A phenylalanine on a surface loop is the landmark of this site on anthranilate synthase component II, a glutamine amidotransferase from Pseudomonadota. The site also includes a second phenylalanine, a tyrosine, several histidines and a scattering of small polar residues.

The target sequence is: MIYIIDHHDSFTQNVVHQFQNFDEVVCTNFNEINQNKLKKADIIVFSPGPGAPKDYPISSEIYKKFKGKKKIIGICLGFQQILHCENGKIVEQKKIYHGFQSKIKVTSKNSLFKKNSQFTVGRYHSLKLKEPFAAKNFEITMRCAISNTAMTIENNKEKIFGFQFHPESFLTENGNLLIKKILSA

The starting design, a helical minibinder of 64 residues, is: NREEFLKYLEGKSKKEVKRIFAEIERELYIRLKRIKDRNSEEYKELQRQMSELFEIFEEYLKRQ

Computed backbone of the complex, before any changes:
């Protein structure tokens, strides 16, 4: 069972529908966490949402509690939440993406995805990971082909994965395949 | 209306339909982002429309 934490996002239901292709999904708002269902979940998903990771201390607490105990997936804000909890800095970027496609490239041989593979993805974000960034067992594995912005983070040892882009968006090509790959890991 | 829209989509490729839906998605996102009160009826209605795109797309796929 997959537990999705909703950060009151425009895309939350589309995220739910995408994950429902693969497993049973429970989705609750971050202020209405069902503790019994959360404990039973195999996978926790942090949804997109407005603002920044510091606005969601409840989600930071859940991440820290279940890191290394459950598979954790973060999408957009959720990607940033993971990185924030790992002492990464989330900063404004000059270009604000509100419905743009970018080519991203797999830049690591250690990724679940084949190095040098490319994907077309939909972007709806104003914040990004500030680099340099380092955390034990985490690697930036895909980057924007033009700006080199970090677009994915992987920790295959603890089963923690994050996408800065929106795999649920109609702008993202083969989003279901991307999600299936990290769910199988 | 949904049925007329589905009929308009009939015979179009999956790639072309996704491009049409991506344009609608972007327009809805821009409208949603301008609304400060996420508990307002306006926000909730646009959020419903965003979710409806997925339902219509799934119905389109079923008809292919």

Every structure and binding effect described here is computed, and none has been measured. Each trial makes a few binder mutations in the template, meaning the best design so far, and is judged against it.

At the start, the binder's second and third helices surround that landmark, the target's Phe170. On the second helix, Ala22 touches the target's Phe170 and Leu171, while Tyr29 lies against the target's Phe11, His98 and Tyr124. Is predicted binding tighter or looser after A22N and Y29F?

Much looser. The variant has no reliable placement on the target, so its contacts are unknown. Asparagine may be too large and polar for alanine's nonpolar spot, or the tyrosine hydroxyl may matter; the trial cannot separate these. The starting design remains the template.

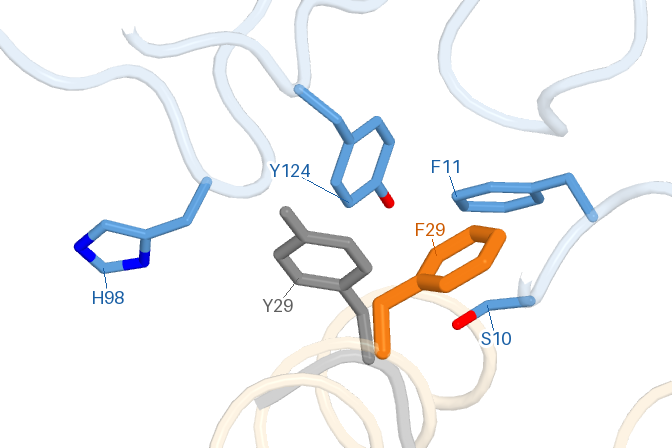
Y29F, laid onto the earlier design's pose, near the target's Ser10, Phe11, His98 and Tyr124, with the old side chain gray, the new one orange and target residues blue. Each close-up shows one of several predicted models, with close polar atoms joined by dashes; only those that persist from model to model count as bonds in the text.

The binder's Phe21, on the second helix, and Phe57, on the third, both rest against the target's Phe170. Do F21Q and F57L weaken predicted binding?

Yes, greatly. Again the model finds no convincing way to seat the binder. One ring gives way to a polar amide and the other to a smaller side chain, which together probably leave Phe170 with too little nonpolar cover. Neither mutation is kept.

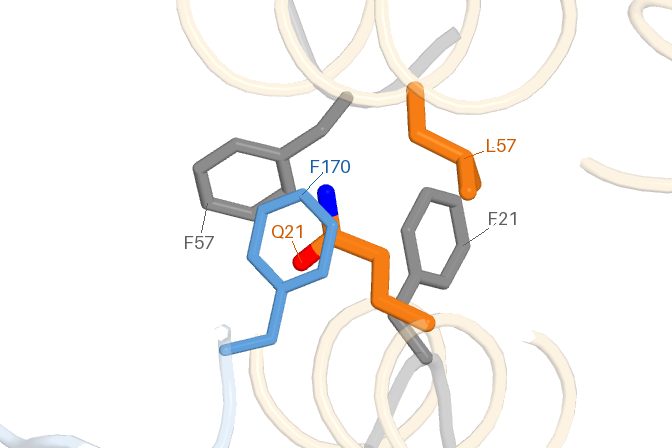
F21Q and F57L beside the target's Phe170.

The binder's Asn39, in the loop between those helices, only grazes the target's His8. Its Phe54, on the third helix, leans on the target's His17. Should you prioritize N39Y and F54Y when choosing which binders to make?

Yes, prioritize them; predicted binding rises. Tyr39 lies against His8 and hydrogen-bonds to it. Tyr54 keeps the His17 contact and adds a hydrogen bond to the target's Asn21. Tyrosine seems to suit these polar edges by offering both a ring and a hydroxyl, though either mutation could account for the gain. Both enter the template.

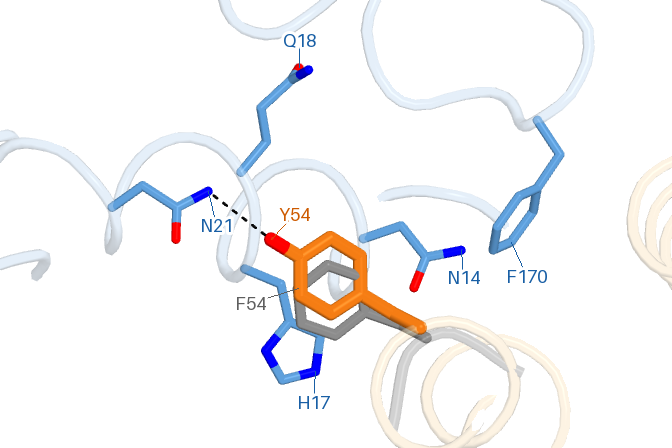
F54Y among the target's Asn14, His17, Gln18, Asn21 and Phe170.

In this template, the binder's Lys33, on the second helix, touches and hydrogen-bonds to the target's His98, while its loop residue Glu10 has no lasting contact. Are E10A and K33Q likely to hurt the interaction?

No, the predicted interaction stays about the same. Ala10 is also out of contact, and Gln33 gives up His98 and merely brushes the target's Ser10. The lysine's bond appears dispensable, perhaps because water competes well for such a flexible, charged side chain. The template stands.

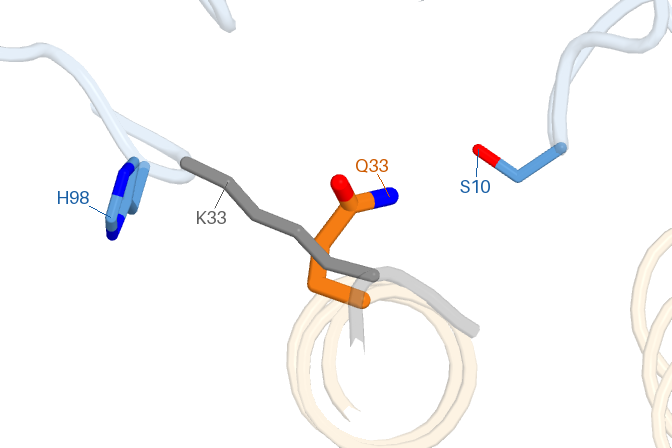
K33Q near the target's Ser10 and His98.

The binder's Phe21 sits against the target's Phe170, and Leu32, further along the same helix, touches the target's Ser10. True or false: relative to the template, F21Y and L32I are predicted to favor binding.

False; they disfavor it heavily. Both new side chains keep their partners, but the binder's Lys18 loses a hydrogen bond to the backbone of the target's Thr172, and its Ala22 leaves Phe170. New contacts with the target's Ser10, Asn14 and His17 do not compensate. An extra hydroxyl at 21 or a branch close to the backbone at 32 may nudge the helix, although the contacts do not settle the cause. Both are dropped.

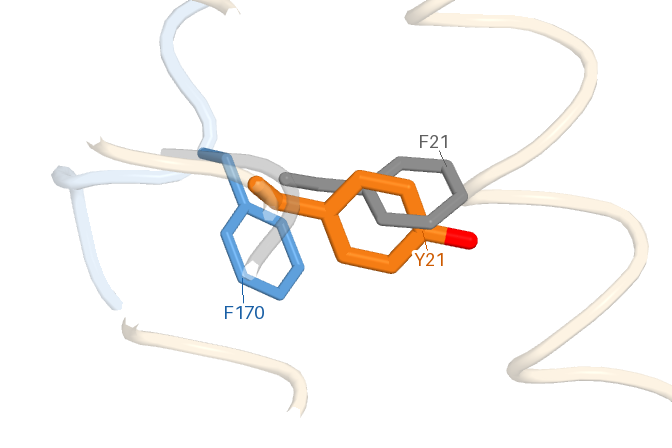
F21Y beside the target's Phe170.

The binder's Tyr29 spans the target's Phe11, His98 and Tyr124. On the third helix, its Ser51 touches the target's Gln13 and hydrogen-bonds to His17. What do Y29K and S51T do to predicted binding?

They weaken it sharply. Lys29 still reaches Phe11 and Tyr124 and bonds to the target's Ser10, but loses His98. Thr51 only skims serine's former partners. A flexible chain is probably a poor substitute for a broad ring among aromatic neighbors, and the loss at 51 may add to the cost. The template is unchanged.

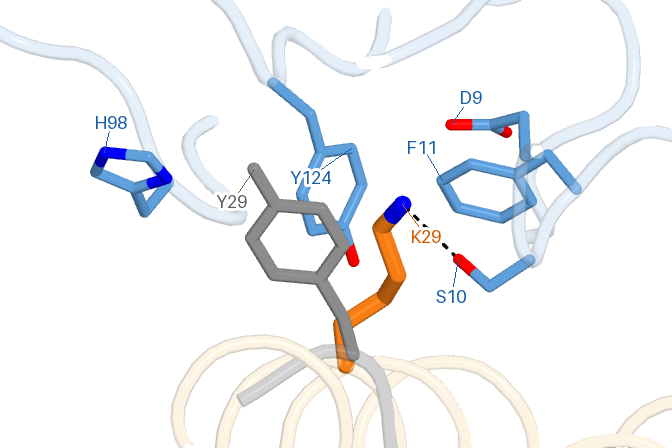
Y29K among the target's Asp9, Ser10, Phe11, His98 and Tyr124.

The binder's Arg26, on the second helix, lies over the target's Gly99 and hydrogen-bonds to the backbone of His98. Its Tyr54 touches the target's His17 and bonds to Asn21. Is predicted binding tighter or looser after R26Y and Y54F?

Far looser. Both rings keep a contact, with Gly99 and His17 respectively, but both hydrogen bonds vanish. The binder's Glu25 also sits less snugly against the target's Tyr124. The result fits a useful role for the hydroxyl at 54, but losing arginine's reach to the backbone could matter as much. Arg26 and Tyr54 stay.

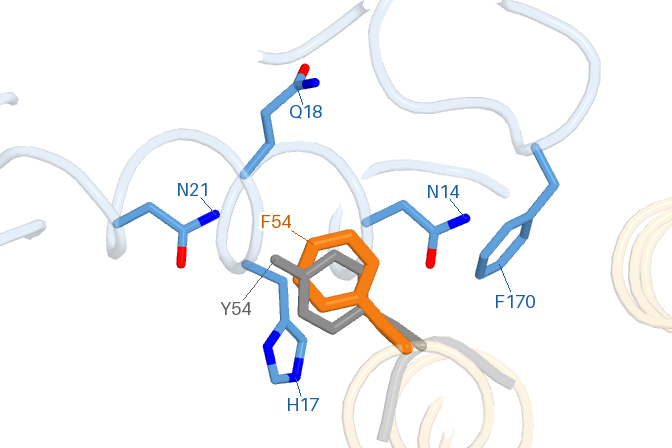
Y54F among the target's Asn14, His17, Gln18, Asn21 and Phe170.

On the third helix, the binder's Tyr43 hydrogen-bonds to the target's backbone at His8 and Ser10, and its Leu53 touches the target's Phe170. Do Y43D and L53M weaken predicted binding?

Yes, they do. Met53 still meets Phe170, but Asp43 makes no steady contact. Nearby, the binder's Arg38 leaves the target's Pro50, and its Gln47 loses a bond to the backbone of the target's Asp9. Aspartate is probably too short here, and its charge may be unwelcome near Asp9. The pair is not kept.

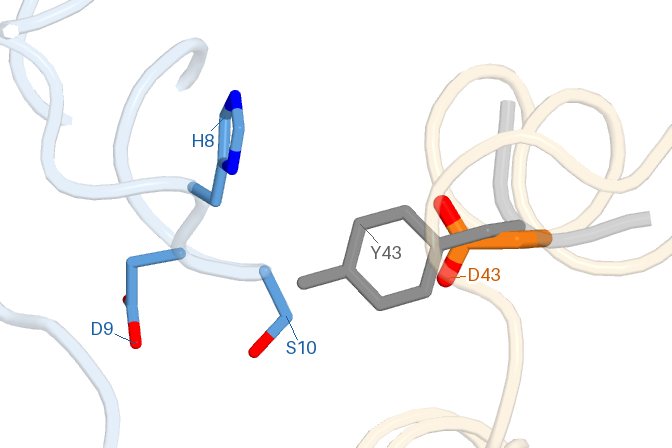
Y43D near the target's His8, Asp9 and Ser10.

The binder's Glu25, on the second helix, nestles among the target's Phe11, Tyr124, Ser169 and Phe170, hydrogen-bonding to Tyr124, Ser169 and the Phe170 backbone. Its Tyr29 covers the adjoining aromatic patch, and its Gln47 bonds to the backbone of the target's Asp9. Should you prioritize E25I, Y29N and Q47N?

No, deprioritize them; predicted binding falls steeply, and no dependable pose emerges. Isoleucine cannot make glutamate's hydrogen bonds, and asparagine offers much less surface than tyrosine. Either is a plausible cause, and the shorter side chain at 47 cannot be judged separately. The template stands.

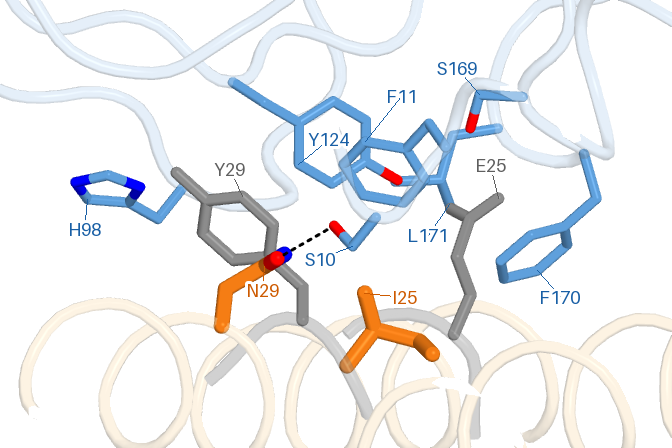
E25I and Y29N near the target's Phe11, His98, Tyr124, Ser169 and Phe170.

The binder's Glu25 holds that same network, its Leu53 touches the target's Phe170, and its Glu58, on the third helix, has no regular partner. Are E25F, L53Y and E58L likely to hurt the interaction?

Yes, they are predicted to hurt it badly, leaving the binder's position uncertain. Although the pocket around 25 has aromatic walls, phenylalanine cannot satisfy the polar groups within it. Tyrosine at 53 may also crowd Phe170. None of the three is carried forward.

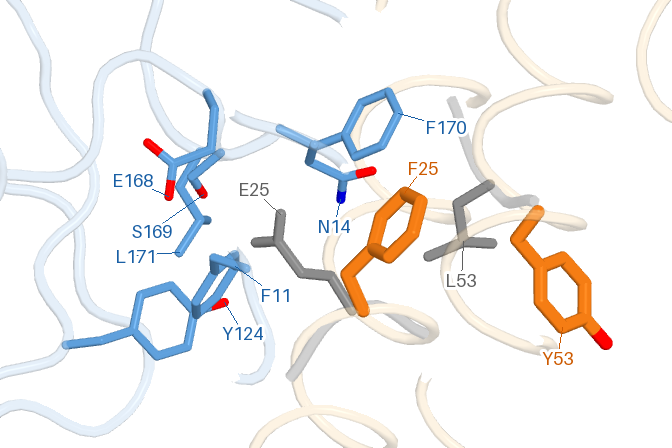
E25F and L53Y, laid onto the earlier design's pose, near the target's Phe11, Tyr124, Ser169 and Phe170.

The binder's Phe21 and Phe57 flank the target's Phe170, while its Gln47 bonds to the backbone of the target's Asp9. True or false: relative to the template, F21L, Q47A and F57Y are predicted to favor binding.

True. Leu21 and Tyr57 both stay against Phe170, while Ala47 has no steady contact and the binder's Ser51 loses its bond to the target's His17. The contacts alone do not explain the gain. Unlike the earlier glutamine and leucine pair, this combination keeps 21 nonpolar and 57 aromatic, and it may fit Phe170 more comfortably. All three join the template.

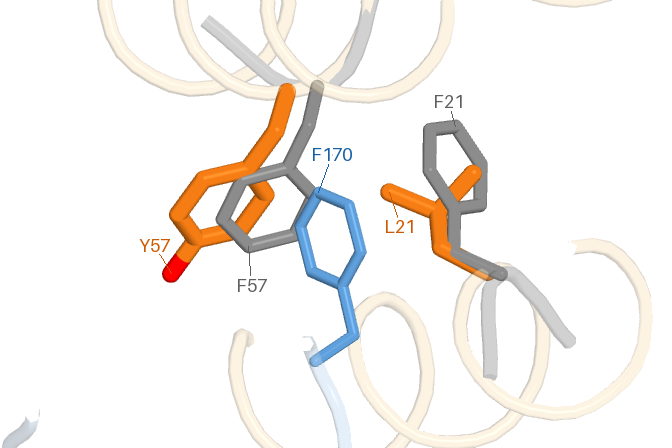
F21L and F57Y beside the target's Phe170.

The binder's Leu32 touches the target's Ser10, and in this template its Tyr43 makes only glancing contact with the target's His8, Asp9 and Ser10. What do L32S and Y43F do to predicted binding?

They strengthen it. Ser32 hardly reaches Ser10, but Phe43 settles against the whole stretch from His8 to Ser10. The binder's Tyr39 gains a hydrogen bond to the target's Asn31, its Met50 meets Ser10, and its Ser51 bonds to His17 again. Trimming the two side chains may let this end of the binder sit closer. Both are carried forward.

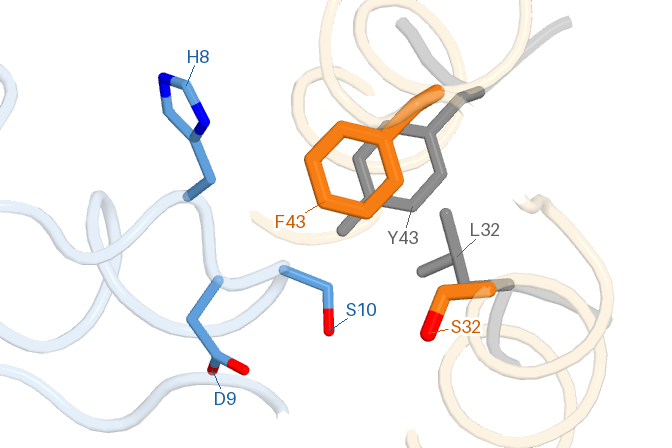
Y43F and L32S near the target's His8, Asp9 and Ser10.

The binder's Ile30, on the second helix, and Glu41 and Glu42, on the third, have no persistent contact with the target. Is predicted binding tighter or looser after I30L, E41K and E42K?

Neither, really. Leu30 reaches the target's His98 without evident benefit. The lysines remain out of contact, which probably explains why reversing two charges matters so little. The template is retained.

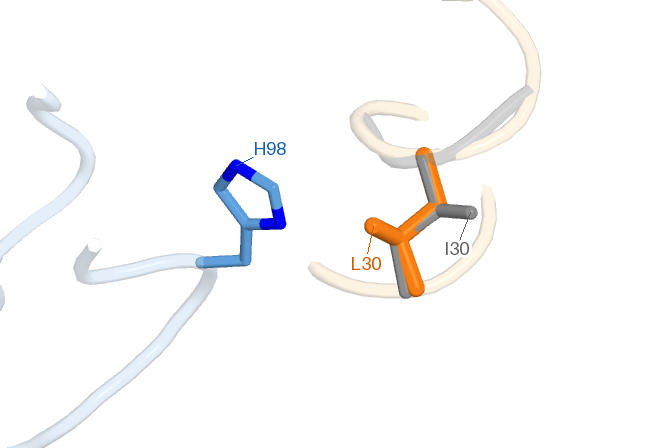
I30L beside the target's His98.

Like Ile30, the binder's Glu58 and Tyr60, on the third helix, stay clear of the target. Do I30L, E58L and Y60W weaken predicted binding?

No, it looks unaffected. Leu30 again touches the target's His98, while Leu58 and Trp60 find no partner. Extra nonpolar surface seems to earn nothing where it misses the target, and the template stays as it is.

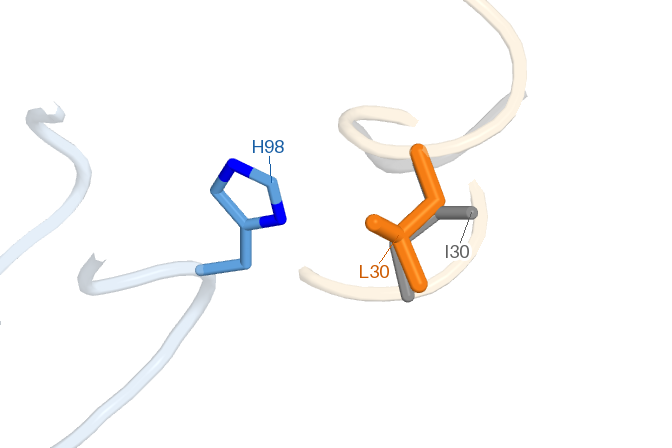
I30L next to the target's His98.

The binder's Glu25 hydrogen-bonds to the target's Tyr124, Ser169 and Phe170 backbone, and its Ser32 lightly brushes the target's Ser10. Should you prioritize E25Q and S32A?

No, deprioritize them; predicted binding drops a long way. Ala32 brushes Ser10 much as serine does. Gln25 keeps the bonds to Ser169 and Phe170 but loses Tyr124, and the binder's Met50 and Ser51 lose contacts with the target's Asn14 and Gln13, respectively. Glutamine is the likelier cause, though it is not tested alone: it has nearly glutamate's shape but replaces a charged acceptor oxygen with a donor. Neither is kept.

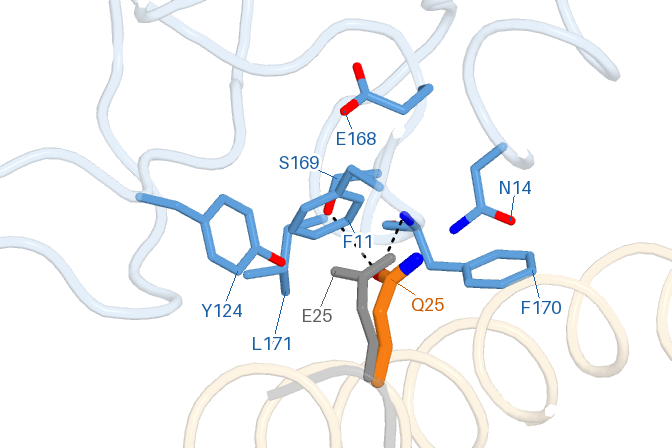
E25Q among the target's Phe11, Tyr124, Ser169 and Phe170.

Near the binder's C-terminus, Glu58 and Lys62 make no lasting contact with the target. Are E58L and K62E likely to hurt the interaction?

No, the predicted interaction is much the same, and neither replacement reaches the target. This second uneventful appearance of E58L suggests that the earlier loss with E25F and L53Y comes from one or both of those mutations. The template stands.

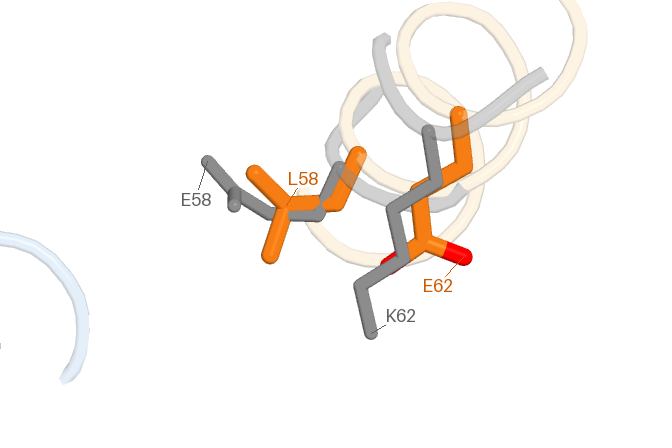
E58L and K62E, with no target residue close enough to be drawn.

The binder's Asn1 and Glu10 lie in loop regions, with no steady target partners. True or false: relative to the template, N1G and E10A are predicted to favor binding.

False; binding is expected to be essentially unaffected. Gly1 and Ala10 also remain off the interface, so the target presumably senses little difference. They are not adopted.

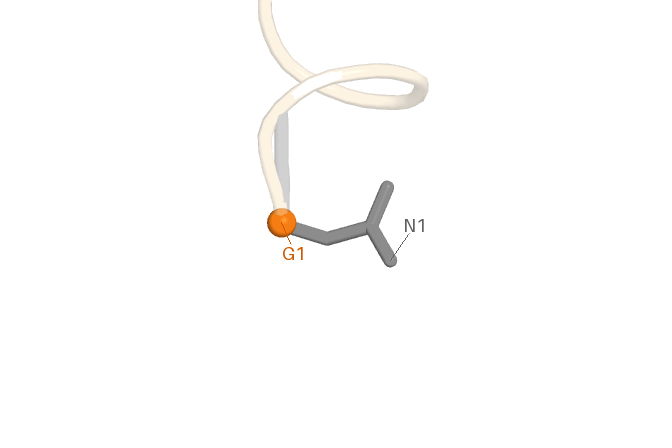
N1G, with no target residue close enough to be drawn.

Along the binder's second helix, Leu21 touches the target's Phe170, Glu25 bonds into the pocket by the target's Tyr124 and Ser169, and Tyr29 covers the target's Phe11, His98 and Tyr124. What do L21I, E25P and Y29E do to predicted binding?

They weaken it severely, and no trustworthy pose remains. Proline removes the carboxylate and tends to kink a helix, while glutamate at 29 puts a charge in place of a ring. These changes could mask any effect of isoleucine at 21. All three are discarded.

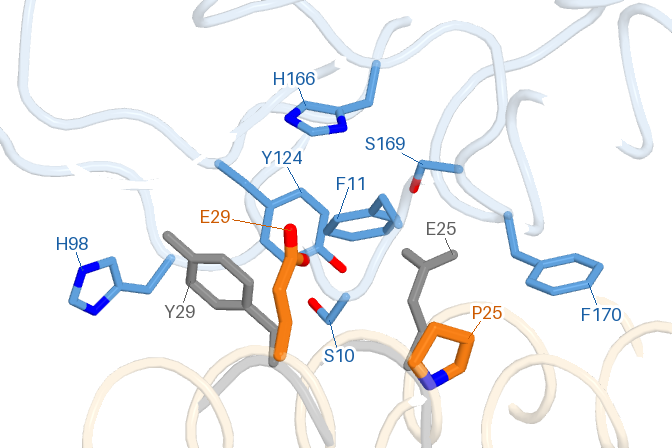
E25P and Y29E, laid onto the earlier design's pose, near the target's Phe11, His98, Tyr124, Ser169 and Phe170.

The best design overall is the template formed by adding L32S and Y43F, which also carries F21L, N39Y, Q47A, F54Y and F57Y. It is predicted to bind far better than the starting design, and its interface is modelled with confidence.

Its sequence is: NREEFLKYLEGKSKKEVKRILAEIERELYIRSKRIKDRYSEEFKELARQMSELYEIYEEYLKRQ

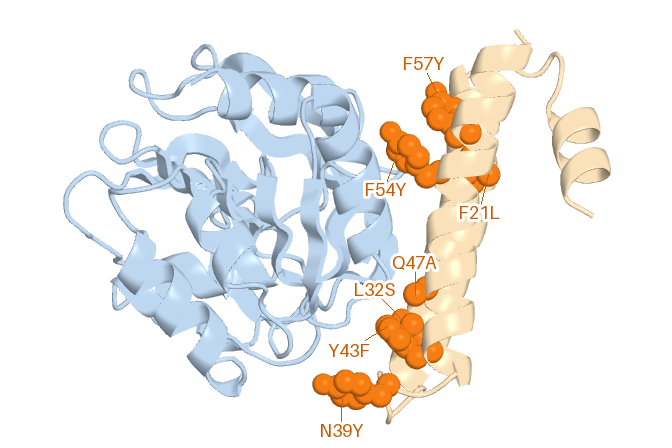
The whole final complex, with the target pale blue, the binder pale orange and the side chains that differ from the start shown as orange spheres.

The predictions favor a binder that places glutamate at 25, bonding to the target's Tyr124, Ser169 and Phe170 backbone, and tyrosine at 29, across the target's Phe11, His98 and Tyr124. Every variant altering either position fares far worse, even with glutamine at 25 or phenylalanine at 29, though each carries other mutations too. Around the target's Phe170, they favor close, largely nonpolar cover from the binder's Leu21, Ala22, Leu53 and Tyr57.

At the edges, the favored binder has Tyr39 and Phe43 against the target's loop around His8, a small serine at 32, Tyr54 reaching the target's His17 and Asn21, and Arg26 bonding to the target's His98 backbone. The predictions argue for avoiding polar groups at binder positions 21 and 22, a short acid at 43 and proline within the second helix. Binder positions 1, 10, 30, 33, 41, 42, 58, 60 and 62 tolerate the mutations tried but offer no predicted gain.